# Substitutions in a nanobody against an archaeal TFIIS-type protein

The target was a TFIIS-type domain-containing protein from Archaea. Its site spanned several strands, neighbouring acidic loops and a few helical residues.

Target sequence: MMKKETVRKSMTYTIDLTKIDGDGAFPCPKCGTIISPDDESEETYQIVETKVKDDELAELMLTCNKCGCTIKLTGFLSQPES

Starting nanobody: EVQLLESGGGEVQPGGSLRLSCAASGFTISDYLMSWYRQAPGKQREWVSTITRGGNTNYAESVKGRFTISRDNAKNTLYLQMSSLRAEDTAVYYCAAFWIPRGSWGIILGYNTPYWGQGTLVTVKP

Here is the predicted structure of the unmutated complex.
Amino acid sequence: MMKKETVRKSMTYTIDLTKIDGDGAFPCPKCGTIISPDDESEETYQIVETKVKDDELAELMLTCNKCGCTIKLTGFLSQPES
Amino acid sequence: EVQLLESGGGEVQPGGSLRLSCAASGFTISDYLMSWYRQAPGKQREWVSTITRGGNTNYAESVKGRFTISRDNAKNTLYLQMSSLRAEDTAVYYCAAFWIPRGSWGIILGYNTPYWGQGTLVTVKP
């Protein structure tokens, strides 16, 4: 086979923080376990990577500790251009 | 006044080791998500490692098994132990502190700007 299909389904899901209300908690898009920024024990999730753009936080990469999927948090507010 | 002050950079031979320190003042590092970044000349700033508030650690694939992030909460200091250094590790290394407030993941205006240190240069000689 000269060429293989290189597309594998990504386990990465994207959550836009501007679309969730209240306390910032959201259900894991794969398994439904509630992930909350108030969980300081990191029992339900683990922050894997911080991503910056122009020296500002742009994305957080999380792993759901229940199901192992990767969740990308987006929607951090941009600073006004100056 | 908030400050992050990196130190421990220098010149080293390939295969050598260095330990970087990042001393924090004006805030308590165990309340923050702490990361190391690096920037080589002409390249974009690259994530290296993160230690979470709970003490869990994660690494970029390029440094796994060679670098260890740690912190000493009593000294309010973040560390990066670097081993088996290679020429491609040459860069200015920065520490960063990310505030992730309860109830918001830091999306409130002004929380997406981390504290940055001034950087410490690591040069791995050919």
């Amino acid at each position: 086979m000269m060429k293989k299909e290189t597309v594998r389904k990504s386990m990465t899901y994207t959550i836009d923080l501007t679309k969730i209300d209240g306390d910032g908690a959201f259900p894991c898009p794969k398994c439904g376990t509630i992930i909350s920024p108030d969980d300081e024990s990191e029992e339900t999730y683990q922050i894997v990577e911080t991503k910056v753009k122009d020296d500002e936080l742009a994305e957080l990469m999380l792993t759901c500790n229940k199901c192992g999927c990767t969740i990308k948090l987006t929607g951090f507010l941009s600073q006004p251009e100056s | 006044e908030v400050q992050l002050l990196e130190s421990g950079g220098g010149e080293v031979q390939p295969g050598g080791s260095l330990r970087l320190s990042c001393a924090a003042s004006g805030f308590t590092i165990s309340d923050y998500l702490m990361s190391w970044y690096r920037q080589a000349p002409g390249k974009q700033r690259e994530w290296v490692s993160t230690i979470t508030r709970g003490g869990n650690t994660n690494y970029a694939e390029s440094v796994k098994g060679r670098f260890t992030i740690s912190r000493d909460n009593a000294k309010n200091t973040l560390y990066l132990q670097m081993s088996s250094l290679r020429a491609e590790d040459t860069a200015v290394y920065y520490c960063a502190a990310f505030w992730i407030p309860r109830g918001s993941w830091g999306i409130i205006l002004g929380y997406n700007t981390p504290y940055w240190g001034q950087g410490t240069l690591v040069t791995v000689k050919p």

All structures, and all verdicts on whether binding rose, fell or held steady, were computed rather than measured. Numbering is sequential along each chain, with no antibody scheme. Each design was made from the best one so far, called the template.

## 1. I100L

Introducing I100L gave no real shift in predicted binding. In CDR3, Ile100 had only grazed target Leu57 and Leu60, whereas leucine rested against Leu60. This modest hydrophobic adjustment was not kept.

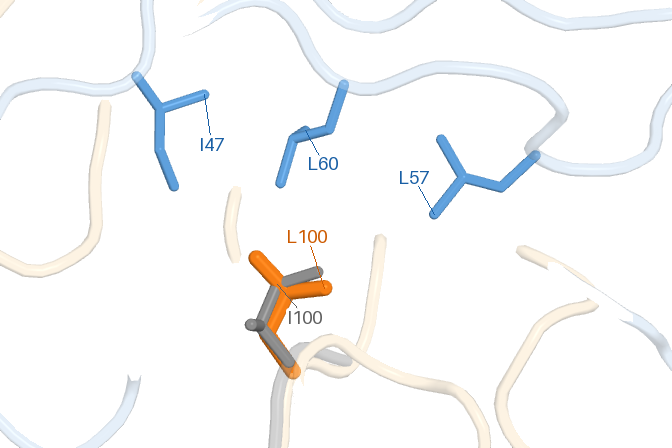
I100L near target Ile47, Leu57 and Leu60, with the old side chain gray, the new one orange and target residues blue. These views use one predicted model apiece and draw its polar contacts as dashes; some don't hold up in repeat predictions, and the text doesn't count them.

## 2. N58L/W105L/N112S

With N58L/W105L/N112S in place, predicted binding was far worse, and no reliable pose emerged. In the template, CDR3 Trp105 had filled a largely hydrophobic target pocket including Leu17, Phe26, Ile35, Tyr45, Leu62 and Leu73. Binder Asn58 and Asn112 had hydrogen-bonded to the target's Ile47 backbone and Glu56, respectively. Leucine may have underfilled the pocket, but any of the substitutions could have contributed.

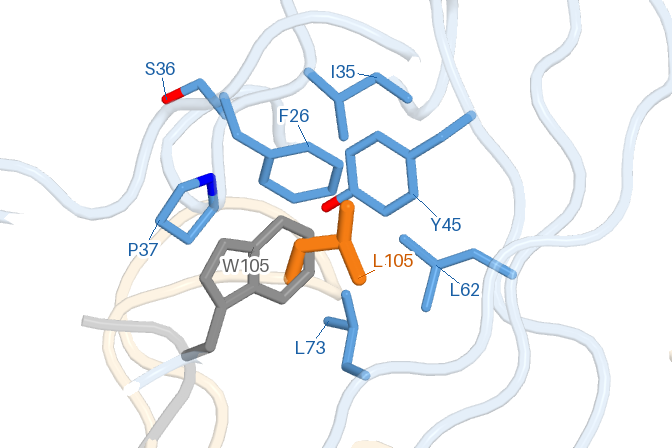
W105L laid onto the template's pose, with target Phe26, Ile35, Tyr45, Leu62 and Leu73.

## 3. S35Y/R53L/W105S

S35Y/R53L/W105S greatly weakened predicted binding, leaving the binder's placement uncertain. CDR1 Ser35 had hydrogen-bonded to target Thr50, and CDR2 Arg53 had skimmed target Pro37 and Glu42. Crowding by tyrosine and an emptied Trp105 pocket were both plausible causes, though they could not be separated.

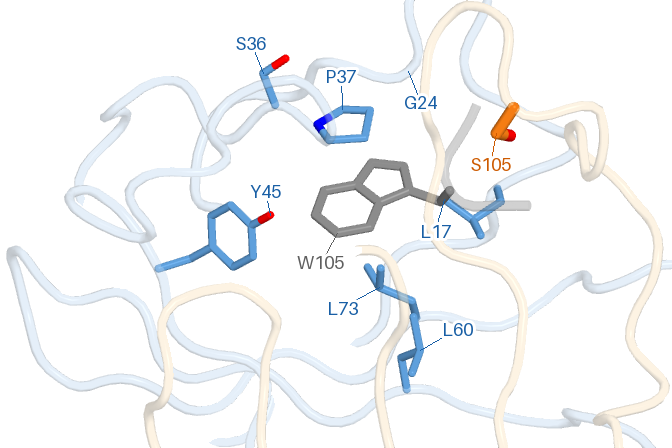
W105S laid onto the template's pose, with target Leu17, Pro37, Tyr45 and Leu73.

## 4. W105F

Predicted binding after W105F was about unchanged. Phenylalanine retained much of the pocket, including target Leu17, Phe26, Tyr45 and Leu73, but lacked tryptophan's hydrogen bond to the target Gly24 backbone. Binder Ile107 and Asn112 also stopped packing against target Phe76. A smaller aromatic ring apparently sufficed in this background, but the template kept tryptophan.

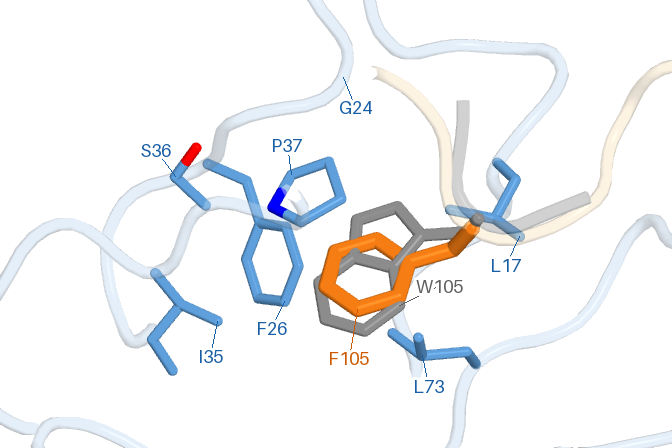
W105F among target Leu17, Gly24, Phe26, Pro37 and Leu73.

## 5. G54R/I100L/S104D

Once the binder acquired G54R/I100L/S104D, the complex was predicted to be more stable. CDR2 Arg54 preserved glycine's backbone hydrogen bond to target Glu42 and added packing against that residue. Binder Leu100 met target Leu60, while Asp104, like serine, only brushed target Asp23 and Pro37. Some contacts disappeared, including binder Asn58's bond to the target Ile47 backbone.

Arginine beside an acidic loop made chemical sense, and I100L alone had been neutral, but neither G54R nor S104D was isolated. All three were carried forward in the new template.

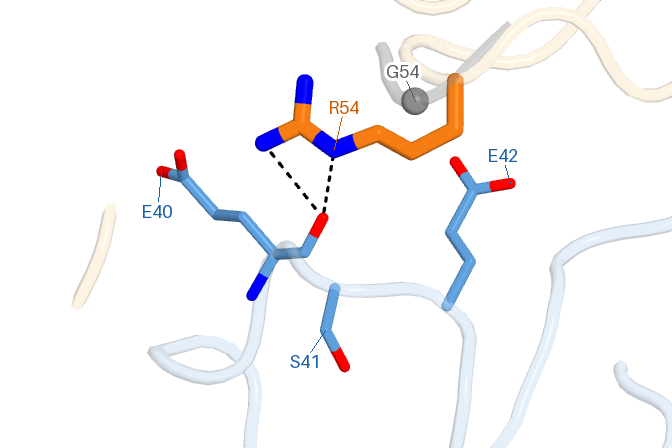
G54R beside target Glu40, Ser41 and Glu42.

## 6. T52D/R54E/L100M

The T52D/R54E/L100M variant underperformed the template in predicted binding. CDR2 Thr52 had hydrogen-bonded to target Glu42; aspartate instead put a negative charge beside it, and binder Asn56 lost its own bond to that glutamate. Binder Glu54 lay against target Ser41 and Glu42, and Met100 still reached target Leu60. Repulsion was a likely factor, despite a new salt bridge from binder Arg53 to Glu42.

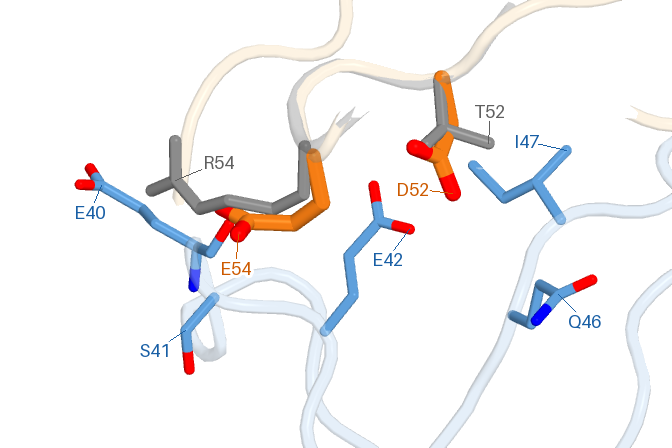
R54E and T52D near target Glu40, Ser41, Glu42, Gln46 and Ile47.

## 7. R54Y/N58E/R102A

Introducing R54Y/N58E/R102A brought a steep decline in predicted binding. Binder Tyr54 touched target Glu40 and Ser41 but lacked the backbone bond to Glu42, and CDR3 Ala102 gave up the salt bridge to target Glu40. Binder Glu58 did gain a hydrogen bond to target Gln46. Removing two arginines while adding a carboxylate probably suited this acidic surface poorly.

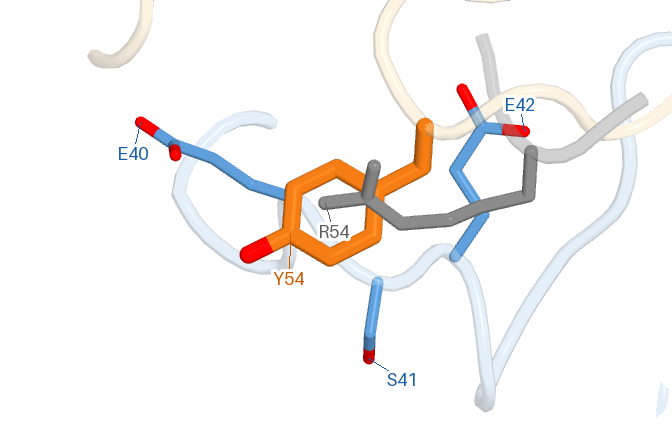
R54Y beside target Glu40, Ser41 and Glu42.

## 8. N58Y

With N58Y in place, the nanobody was expected to bind far worse. CDR2 Asn58 had sat against target Val48, on a strand. The ring may have been too bulky there, although without a dependable pose the cause stayed uncertain.

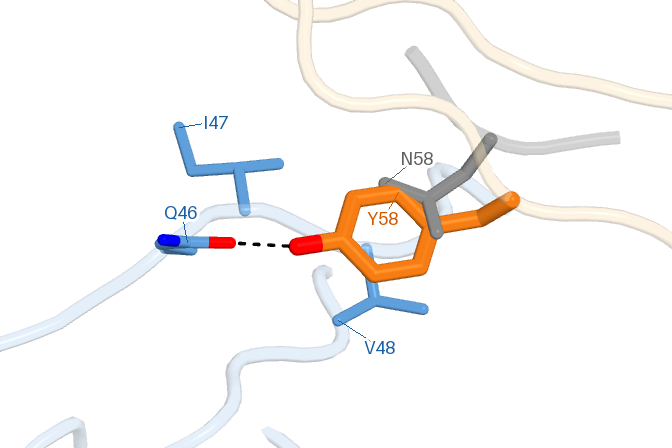
N58Y near target Gln46, Ile47 and Val48.

## 9. T50G/R102N/G103N

T50G/R102N/G103N weakened predicted binding. Glycine removed the light contact between the binder's CDR2 Thr50 and the target strand at Val48 to Thr50. Binder Asn102 traded the salt bridge with target Glu40 for a hydrogen bond and made a backbone bond to target Asp38, which position 103 no longer did. Binder Arg54 also lost its bond to target Glu42. No single loss could be blamed.

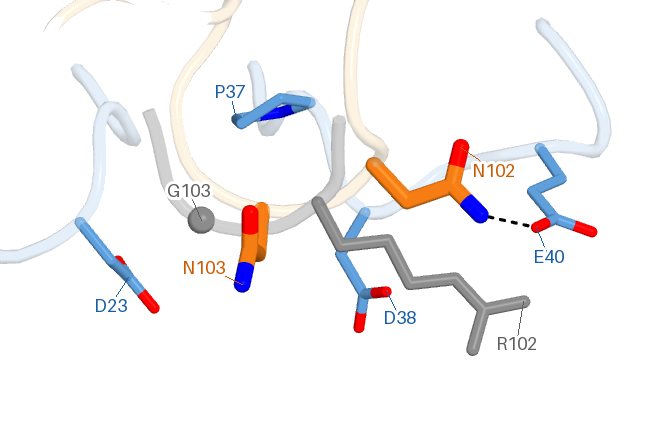
R102N and G103N near target Asp23, Pro37, Asp38 and Glu40.

## 10. F98R/D104N/N112W

Computed binding after F98R/D104N/N112W was sharply reduced, with no trustworthy pose. CDR3 Phe98 had covered target Thr50, Val52 and Leu57, binder Asn112 had bonded to the backbones of target Leu57 and Phe76, and binder Asp104 had been peripheral. A charge on that mostly nonpolar patch, or bulk at 112, could have disrupted the fit.

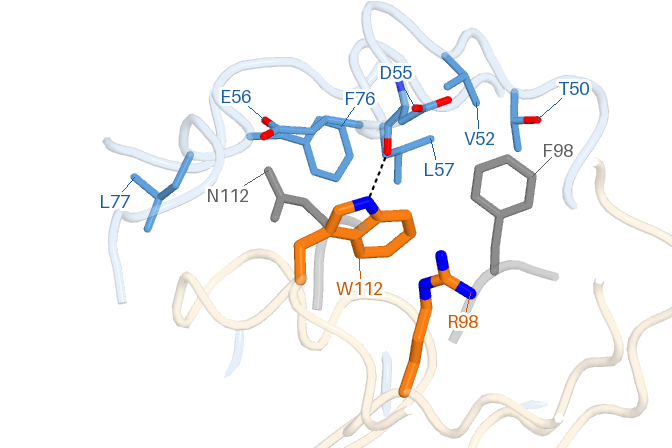
N112W and F98R near target Thr50, Val52, Glu56, Leu57 and Phe76.

## 11. T52H

With the binder carrying T52H, the modelled complex was much less stable. Histidine leaned on target Ile47, abandoning threonine's hydrogen bond and packing with target Glu42. Binder Arg54's backbone bond to Glu42 went too. Together with design 6, this suggested that Glu42 preferred a small, neutral hydrogen-bond donor here.

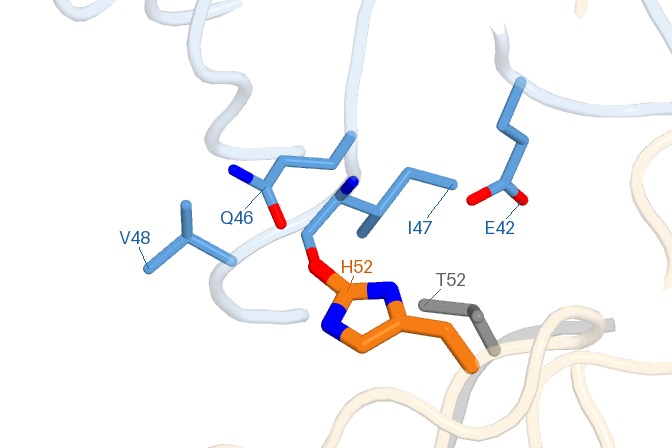
T52H among target Glu42, Gln46, Ile47 and Val48.

## 12. W105F

The W105F variant, now made on the G54R/I100L/S104D template, fell short of it in predicted binding. Where tryptophan had filled the pocket, phenylalanine made no consistent target contact. Binder Ile107 also lost target Gly75 and Phe76, and binder Arg54 lost its bond to target Glu42. The contrast with design 4 suggested dependence on the background, though the contacts did not reveal why.

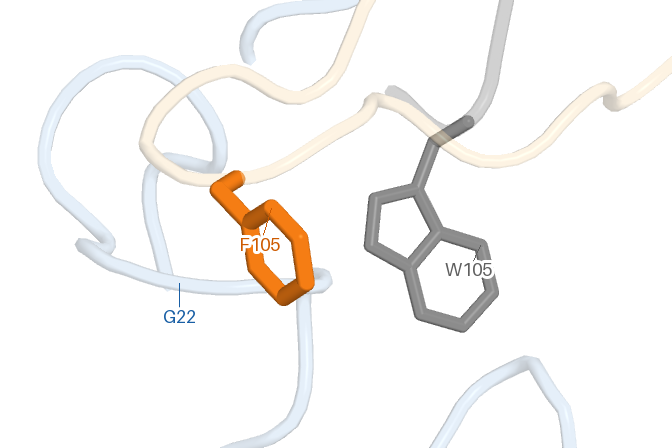
W105F near target Gly22, with the old binder laid onto the new pose.

## 13. T50Y/N56L/R102K

Introducing T50Y/N56L/R102K produced a large drop in predicted binding, and the binder could not be placed reliably. CDR2 Asn56 had hydrogen-bonded to target Glu42, which a leucine side chain cannot do. Tyrosine added bulk where binder Thr50 had just reached the target strand, while lysine kept the charge that had paired with target Glu40. Their individual effects remained unresolved.

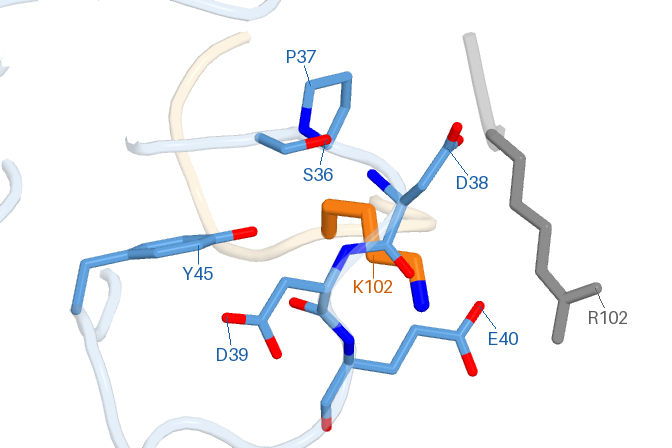
R102K laid onto the template's pose, with target Pro37, Asp38, Asp39 and Glu40.

## 14. L100F/I107L/T113K

With L100F/I107L/T113K in CDR3, the nanobody was predicted to bind about as well as the template. Phe100 reached target Ile47 and Leu57 as well as Leu60, and binder Lys113 replaced a hydrogen bond to target Glu56 with a salt bridge. However, binder Leu107 held only target Leu17, losing Gly75 and Phe76. Gains and losses may have cancelled, and the template stayed.

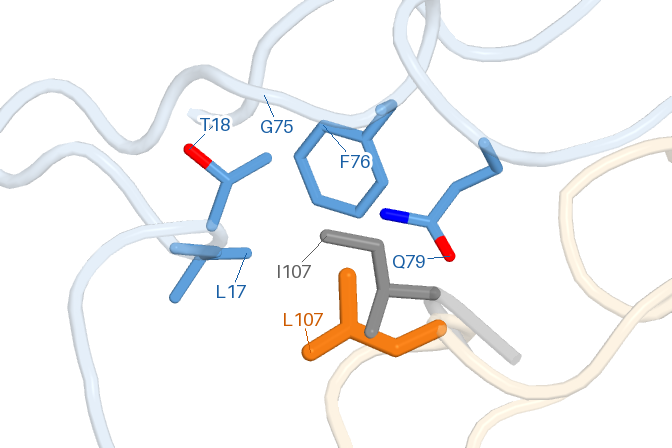
I107L near target Leu17, Thr18, Gly75, Phe76 and Gln79.

## 15. S35G

S35G weakened modelled binding. Glycine removed the CDR1 hydroxyl and the hydrogen bond to target Thr50. New contacts elsewhere, including a salt bridge from binder Arg53 to target Glu40, did not compensate, suggesting that this small polar side chain mattered.

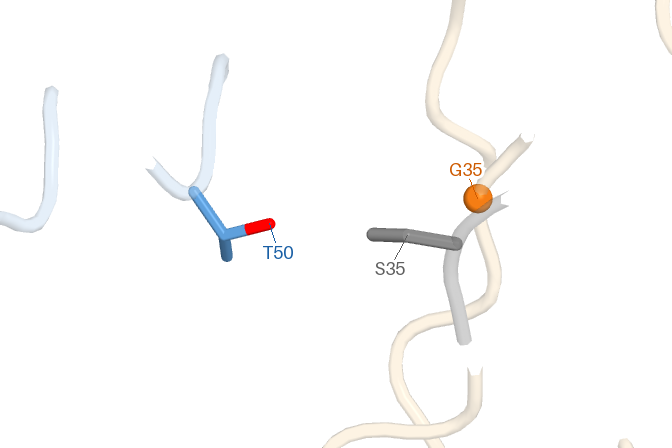
S35G opposite target Thr50.

## 16. G103R

Predicted binding after G103R was essentially unchanged. Arginine only grazed target Asp23 and Pro37 and lost glycine's backbone bond to target Asp38. Its CDR3 neighbours Arg102 and Asp104 gained backbone bonds to target Asp38 and Asp23, respectively, perhaps offsetting the loss. The substitution was not kept.

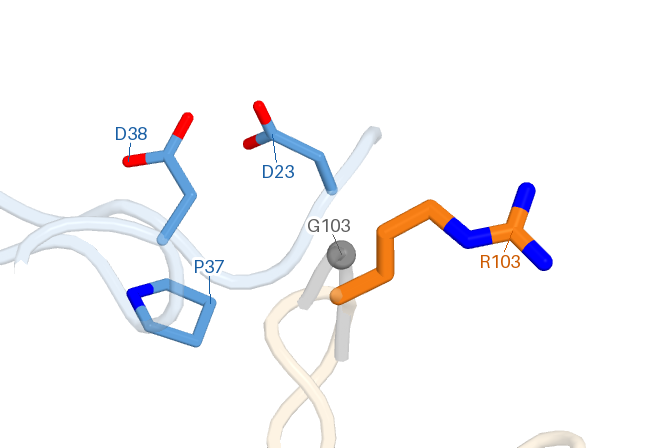
G103R near target Asp23, Pro37 and Asp38.

## 17. W99D

Once the binder acquired W99D, the complex was predicted to be more stable, and this became the template. Neither residue at this CDR3 position made lasting contact with the target, so the effect was presumably indirect, perhaps through loop shape. Binder Pro101 now nestled against target Pro37 and Glu40, and binder Arg53 took over the Glu40 salt bridge from Arg102. Binder Gly103 lost its bond to target Asp38, and binder Leu33 its contact with target Thr50.

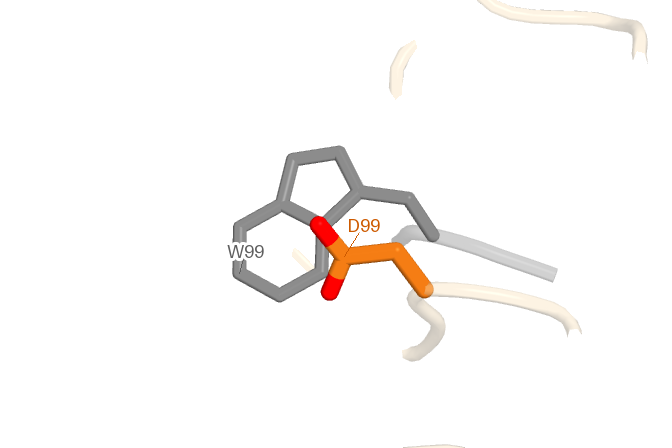
W99D, with no target residue close enough to draw.

## What this target wants from a binder

The best design overall was design 17, carrying G54R/W99D/I100L/S104D. It was predicted to bind far better than the starting nanobody, with a confidently modelled interface.

Final sequence: EVQLLESGGGEVQPGGSLRLSCAASGFTISDYLMSWYRQAPGKQREWVSTITRRGNTNYAESVKGRFTISRDNAKNTLYLQMSSLRAEDTAVYYCAAFDLPRGDWGIILGYNTPYWGQGTLVTVKP

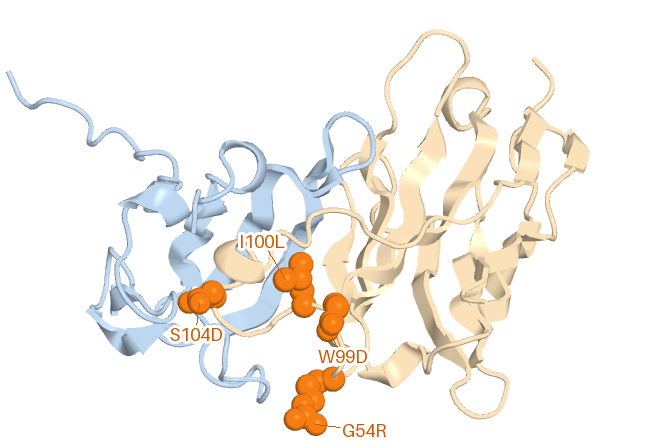
The final complex, with the target pale blue, the binder pale orange and the side chains changed from the start as orange spheres.

The predictions favored a large aromatic at binder position 105 for the pocket around target Leu17, Phe26 and Tyr45, with tryptophan more dependable than phenylalanine. Along the target strands, they favored binder Ser35 for its hydroxyl and a compact Asn58. Binder Phe98, Asn112 and the unvaried framework residues Tyr37, Arg45 and Trp116 also lined this surface, though none was tested alone. Position 100 appeared to accept several hydrophobic side chains.

At target Glu40 and Glu42, the favored partners were small neutral donors, binder Thr52 and Asn56, alongside arginines at 53 and 54. Aspartate was preferred over tryptophan at binder position 99, which did not directly engage the target.

The predictions argued against bulky rings at binder positions 52 and 58, and against glycine at 35. Less certainly, since the substitutions came in groups, they also argued against acidic residues facing target Glu42 and small or aliphatic residues at binder position 105.